The target is the CHRD domain of chordin from Xenopus laevis.

Target sequence: CDTLQSVLSGGDALNPTKTGAVGSASITLHENGTLEYQIQIAGTMSTVTAVTLETKPRRKTKRNILHDMSKDYHDGRVWGYWIDANARDLHMLLQSELFLNVATKDFQEGELRGQITPLLY

Starting minibinder: QSVKEILKSLGSLEEKADFIRKVARLSKGDPFEGHRKMGAIINEVVKDKETRKELLDIAREAFREVEEARANQ

Computed backbone of the complex, before any changes:
Amino acid sequence: CDTLQSVLSGGDALNPTKTGAVGSASITLHENGTLEYQIQIAGTMSTVTAVTLETKPRRKTKRNILHDMSKDYHDGRVWGYWIDANARDLHMLLQSELFLNVATKDFQEGELRGQITPLLY
Amino acid sequence: QSVKEILKSLGSLEEKADFIRKVARLSKGDPFEGHRKMGAIINEVVKDKETRKELLDIAREAFREVEEARANQ
């Protein structure tokens, strides 16, 4: 298993926000290729509408959603599995090229965002 | 670990699904934590990818139903 982490903030959003909300995530890549994610989100300015795993956009405002985690969101917490990630997706993850995004009613393109990086040693 | 051994021993998707729902209904703690623990067991013991995907979805729904039932009481 490989463990990665993310700290989500408004400053990292594609259109930066001045939210006081924060997020933190733990991501585990299991030996069977399954990606497990656990995310805590607090203090959003409006209702969370989506939680997504995204690539780094080629243009600063064009999003590319790899996996929609929204069905796994309950009351500020996300936990779930992405079983269908392919080798290219996992390679991007391990190269720190993937991001978590939290969209809310008032910030439909994202209130919080964070790069997924290997757990610091 | 008796949950893990029982789940491993059941032969069919339907039997495993029914067991998961029963465990969720009988659970007493935070449904989020119960879901997480069940998911870890499913991911460890269910080798067939499509079966694992289906059972993870069933677990999510079962623990969500428990959470909703408690909120409505």

All structures and effects on binding described here are computed by a structure prediction model, not measured.

The first variant changes H to R at position 35, in binder helix 3, and L to I at position 56, in helix 4. H35 rests on target W79, and L56 on target Y81 and I83. The pair is predicted to be advantageous and becomes the working design. R35 still lies against W79, but adds a salt bridge to target D72 and hydrogen bonds to the backbone of both residues. I56 keeps leucine's partners, while a backbone hydrogen bond between binder G39 and target Y81 is lost. Arginine's reach and charge plausibly explain the gain, though neither change is tested alone.

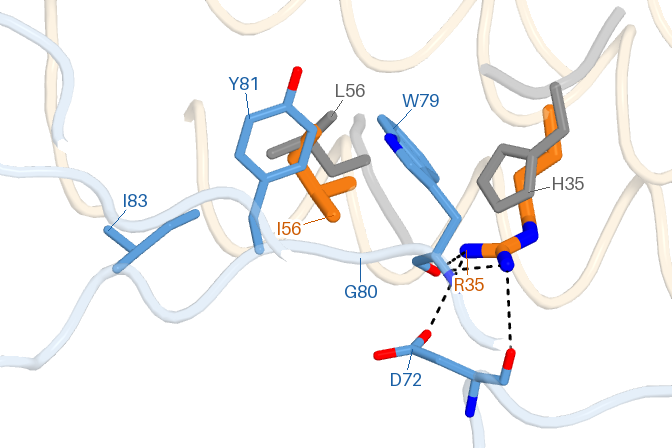
H to R at position 35 and L to I at position 56 near target D72, W79, Y81 and I83, with old side chains gray, new ones orange and target residues blue. Each close-up shows one of several predicted models, with close polar atoms joined by dashes; only those that persist from model to model count as bonds in the text.

Next, helix 3 receives A to E at position 40 and N to F at position 43. A40 only grazes target W79 and Y81; N43 hydrogen bonds to target N32 and touches Y81. By the model, this variant is more likely to bind, and both changes are kept. F43 lies across target H30, T34 and Y81, and binder R52 now meets target I83. E40 sits near the like charge of target E36, so the broader aromatic packing may be outweighing some repulsion.

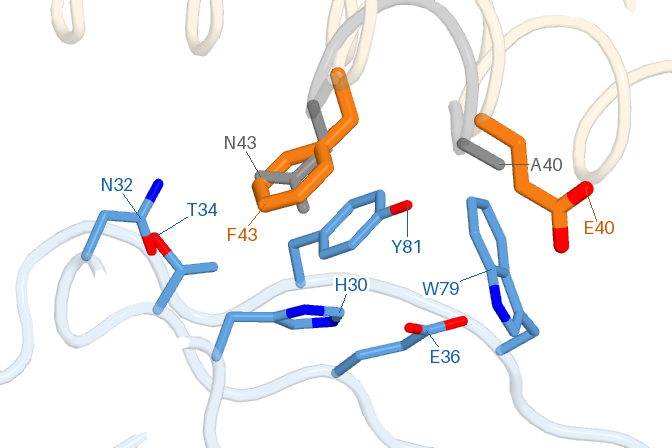
A to E at position 40 and N to F at position 43, with target H30, N32, T34, E36 and Y81.

In helix 4, R to Q at position 60 comes with E to L at position 67. R60 touches target K71 and forms a salt bridge with D72, while E67 hydrogen bonds to target H74. The changes are predicted to be very damaging and are dropped. The model cannot place this binder with confidence. Losing two polar links is a reasonable explanation, but their separate costs are unknown.

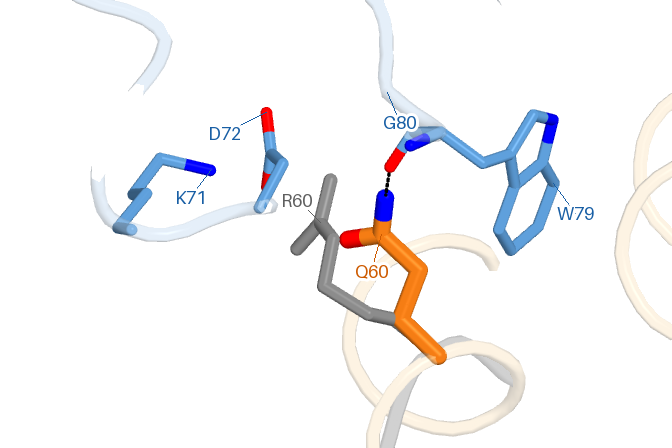
R to Q at position 60 near target K71 and D72, with the old binder overlaid on the new pose.

A single change, L to K at position 13, alters a helix 2 residue with no lasting target contact. The variant is much less likely to bind, by the model, and is set aside. No reliable pose emerges, and interface contacts do not explain why. Perhaps the leucine supports the binder's own fold in a way that a charged lysine cannot.

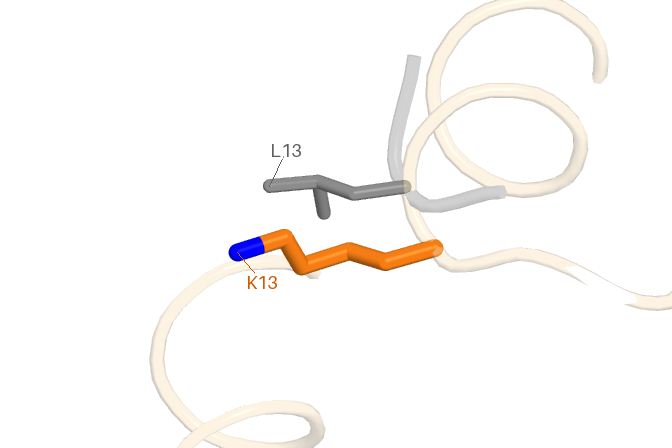
L to K at position 13, with no target residue close enough to draw.

G to E at position 29 alters a binder loop residue that also has no regular partner on the target. This change is predicted to be advantageous and joins the working design. E29 makes no consistent contact either, so the contacts leave the gain unexplained. One possibility is that replacing flexible glycine steadies the loop carrying binder D30, which pairs with target R77.

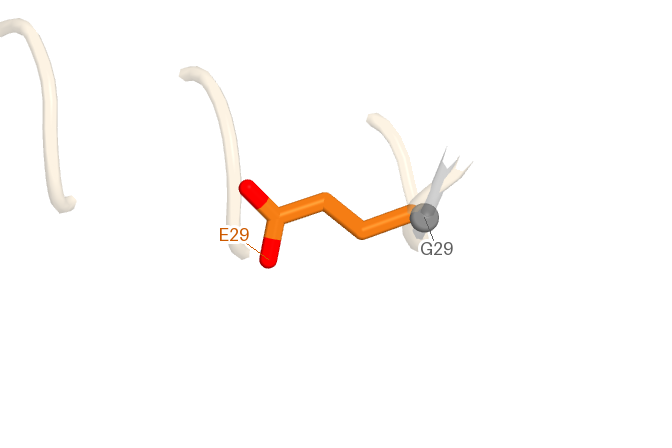
G to E at position 29, with no target residue within drawing range.

F to Q at position 32 replaces a helix 3 ring that lies against the target strand at R77, V78 and W79. The prediction is that this is severely damaging, so F32 stays. The model finds no convincing arrangement for the complex. Because the change is made alone, it suggests that this site needs a broad nonpolar face, which a flexible amide does not supply.

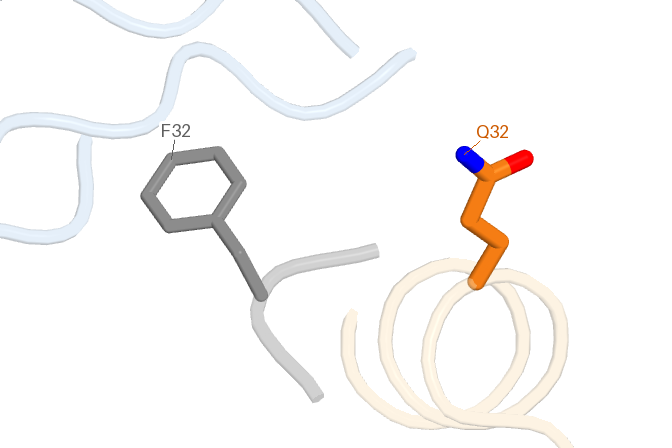
F to Q at position 32, with the old binder overlaid on the new pose and no target residue near enough to show.

Another variant combines R to F at position 35 with F to N at position 43. R35 bonds to target D72 and W79, and F43 covers target H30, T34 and Y81. By the model, binding is far less likely, and neither change is kept. F35 touches Y81 instead of arginine's partners, N43 hydrogen bonds to target N32 and T34, and binder F32 loses target V78 and W79. The new hydrogen bonds apparently cannot make up for the lost salt bridge and packing.

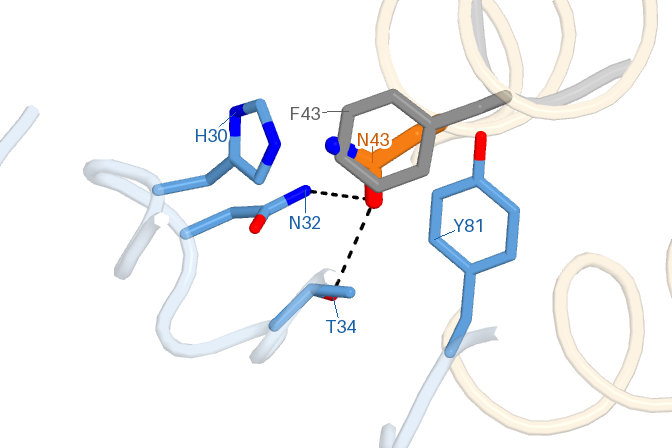
F to N at position 43, with target H30, N32, T34 and Y81.

F to T at position 32 is then paired with R to W at position 35. The old residues both touch target W79, with F32 also on R77 and V78, and R35 on D72. This combination is predicted to be highly damaging and is discarded. Its placement is too uncertain to read contacts from. Threonine probably covers too little of the strand, and tryptophan cannot form a salt bridge; either could contribute.

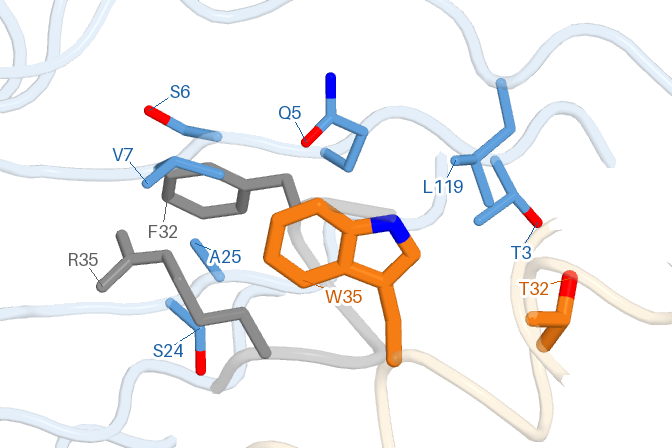
F to T at position 32 and R to W at position 35 near target Q5, S6, S24 and L119, with the old binder overlaid on the new pose.

R to H at position 35 and F to N at position 43 restore two starting residues, replacing the arginine on target D72 and W79 and the ring on target H30, T34 and Y81. The result is less likely to bind, by the model, so the working design stands. H35 touches only W79, while N43 hydrogen bonds to target N32 and T34 and rests on Y81. Binder D57 gains a salt bridge to target K71, but binder D30 loses its bridge to target R77. The setback is smaller than when F35 accompanies N43, perhaps because histidine stays on W79.

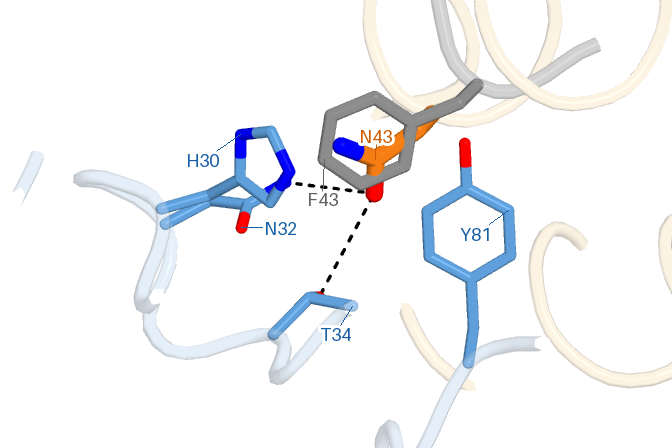
F to N at position 43, beside target H30, N32, T34 and Y81.

D to Y at position 30 and R to I at position 35 replace the binder's salt bridge partners for target R77 and D72, respectively. The model rates this variant much less likely to bind, and it is not retained. It has no dependable pose. Neither new side chain is charged, so the loss of both ion pairs is a likely cause.

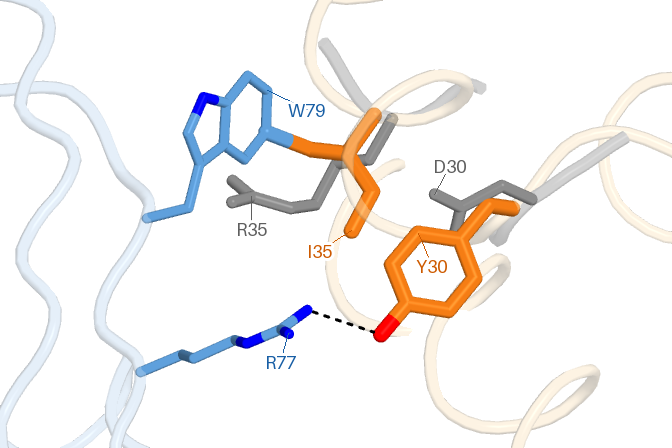
D to Y at position 30 and R to I at position 35 near target R77 and W79, with the old binder overlaid on the new pose.

The next changes are R to F at position 36, in helix 3, and K to Y at position 53, in helix 4. R36 leans on target W79; K53 touches target I83 and forms a salt bridge with D84. Together the changes are predicted to be strongly damaging, and both are rejected. With the pose uncertain, we can only infer that rigid rings fit poorly where flexible chains lay, or that the lost positive charge matters.

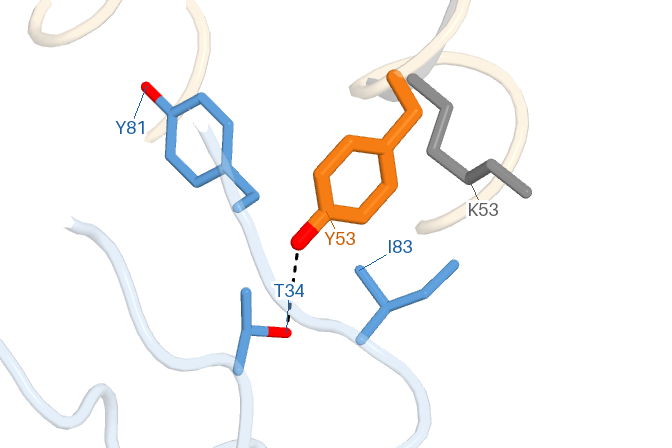
K to Y at position 53 near target T34, Y81 and I83, with the old binder overlaid on the new pose.

R to Y at position 35, made alone, replaces the side chain linking target D72 and W79. Binding becomes far less likely, by the model, and R35 remains. No trustworthy complex is produced. Tyrosine can pack and donate a hydrogen bond, so its showing here suggests that the site favors arginine's charge and multiple donors over aromatic bulk.

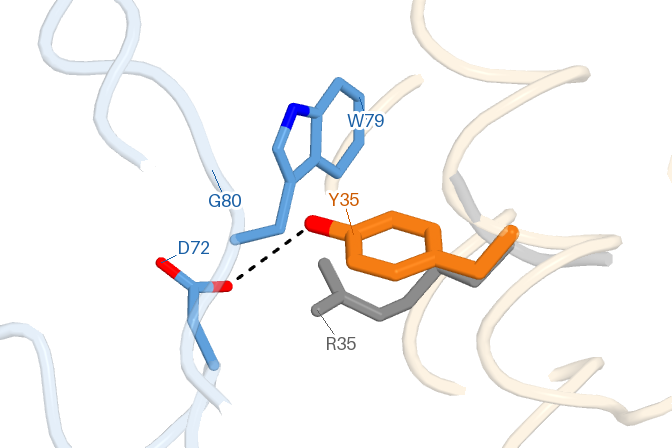
R to Y at position 35, with target D72, W79 and G80.

R to L at position 35 is combined with K to L at position 49. R35 engages target D72 and W79, and K49, in helix 4, touches target I83. The pair is predicted to be very damaging and is left behind. The model does not settle on a binding mode. Leucine might suit a neighbor like I83, but it cannot reproduce the polar bonds of R35, which may account for the loss.

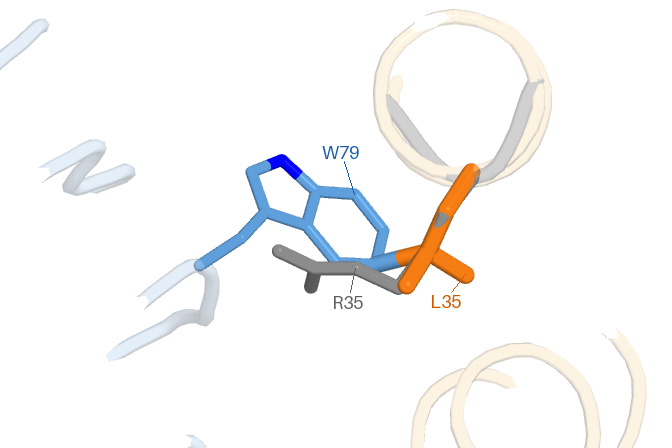
R to L at position 35 near target W79, with the old binder overlaid on the new pose.

F to Q at position 32 now appears with R to H at position 35, replacing the ring on target R77, V78 and W79 and the arginine paired with target D72. This variant is much less likely to bind, by the model, and is not adopted. Its contacts cannot be assigned reliably. Q32 alone already carries a large predicted cost, and histidine evidently does not rescue it.

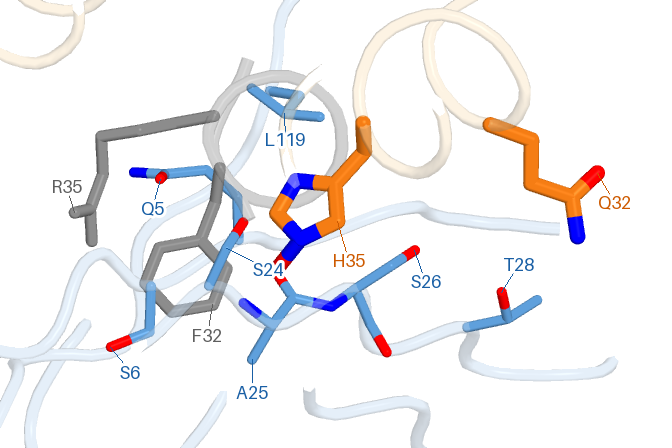
F to Q at position 32 and R to H at position 35 near target Q5, S24, S26 and L119, with the old binder overlaid on the new pose.

R to V at position 36 and R to I at position 60 replace one arginine lying on target W79 and another contacting target K71 and D72. The changes are predicted to be severely damaging, leaving the working design as it is. The pose is again doubtful. Short, branched side chains probably lack the reach, and isoleucine cannot pair with D72, but the two effects are not separated.

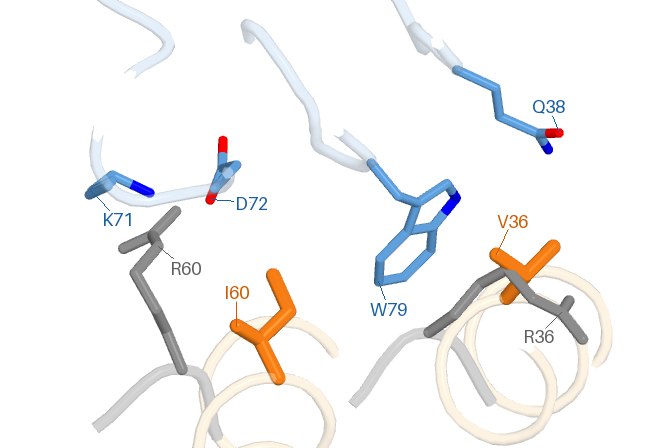
R to V at position 36 and R to I at position 60, with target Q38, K71, D72 and W79.

The best design overall carries E29, R35, E40, F43 and I56. By the model, it is far more likely to bind than the starting design, although its interface is predicted with only moderate confidence.

Final sequence: QSVKEILKSLGSLEEKADFIRKVARLSKEDPFEGRRKMGEIIFEVVKDKETRKELIDIAREAFREVEEARANQ

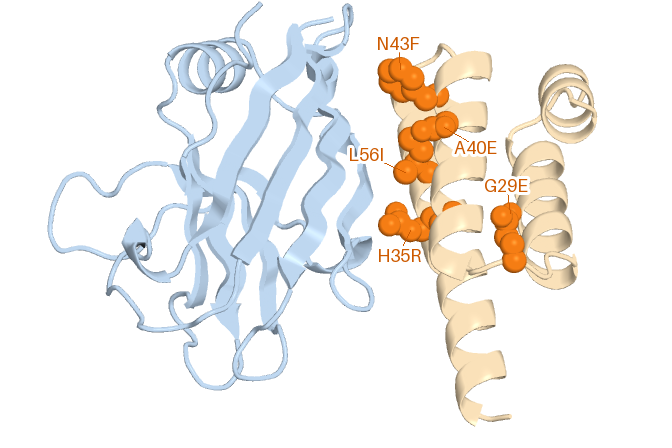
The whole final complex, with the target pale blue, the binder pale orange and side chains that differ from the start as orange spheres.

The predictions favor a binder that covers the target strand from R77 to Y81 and matches the charges around it. The clearest preferences are a nonpolar ring at binder position 32 and arginine at position 35, where it reaches target D72 and W79. Phenylalanine at position 43, against target H30, T34 and Y81, and isoleucine at position 56, on Y81, extend the packing, though both are supported only by paired changes.

Around this center, the favored design pairs binder D30, K53, R60 and E67 with target R77, D84, D72 and H74, respectively. It also lays binder R36 on target W79, and binder K49 and R52 on target I83. Their individual contributions are unresolved, but every variant that swaps one of these for an uncharged residue fares much worse in the model. The predictions also argue against glutamine or threonine at binder position 32, neutral rings or aliphatic chains at position 35, and lysine in place of L13. Positions without steady target contacts deserve attention too, as the predicted preference for glutamate over glycine at position 29 shows.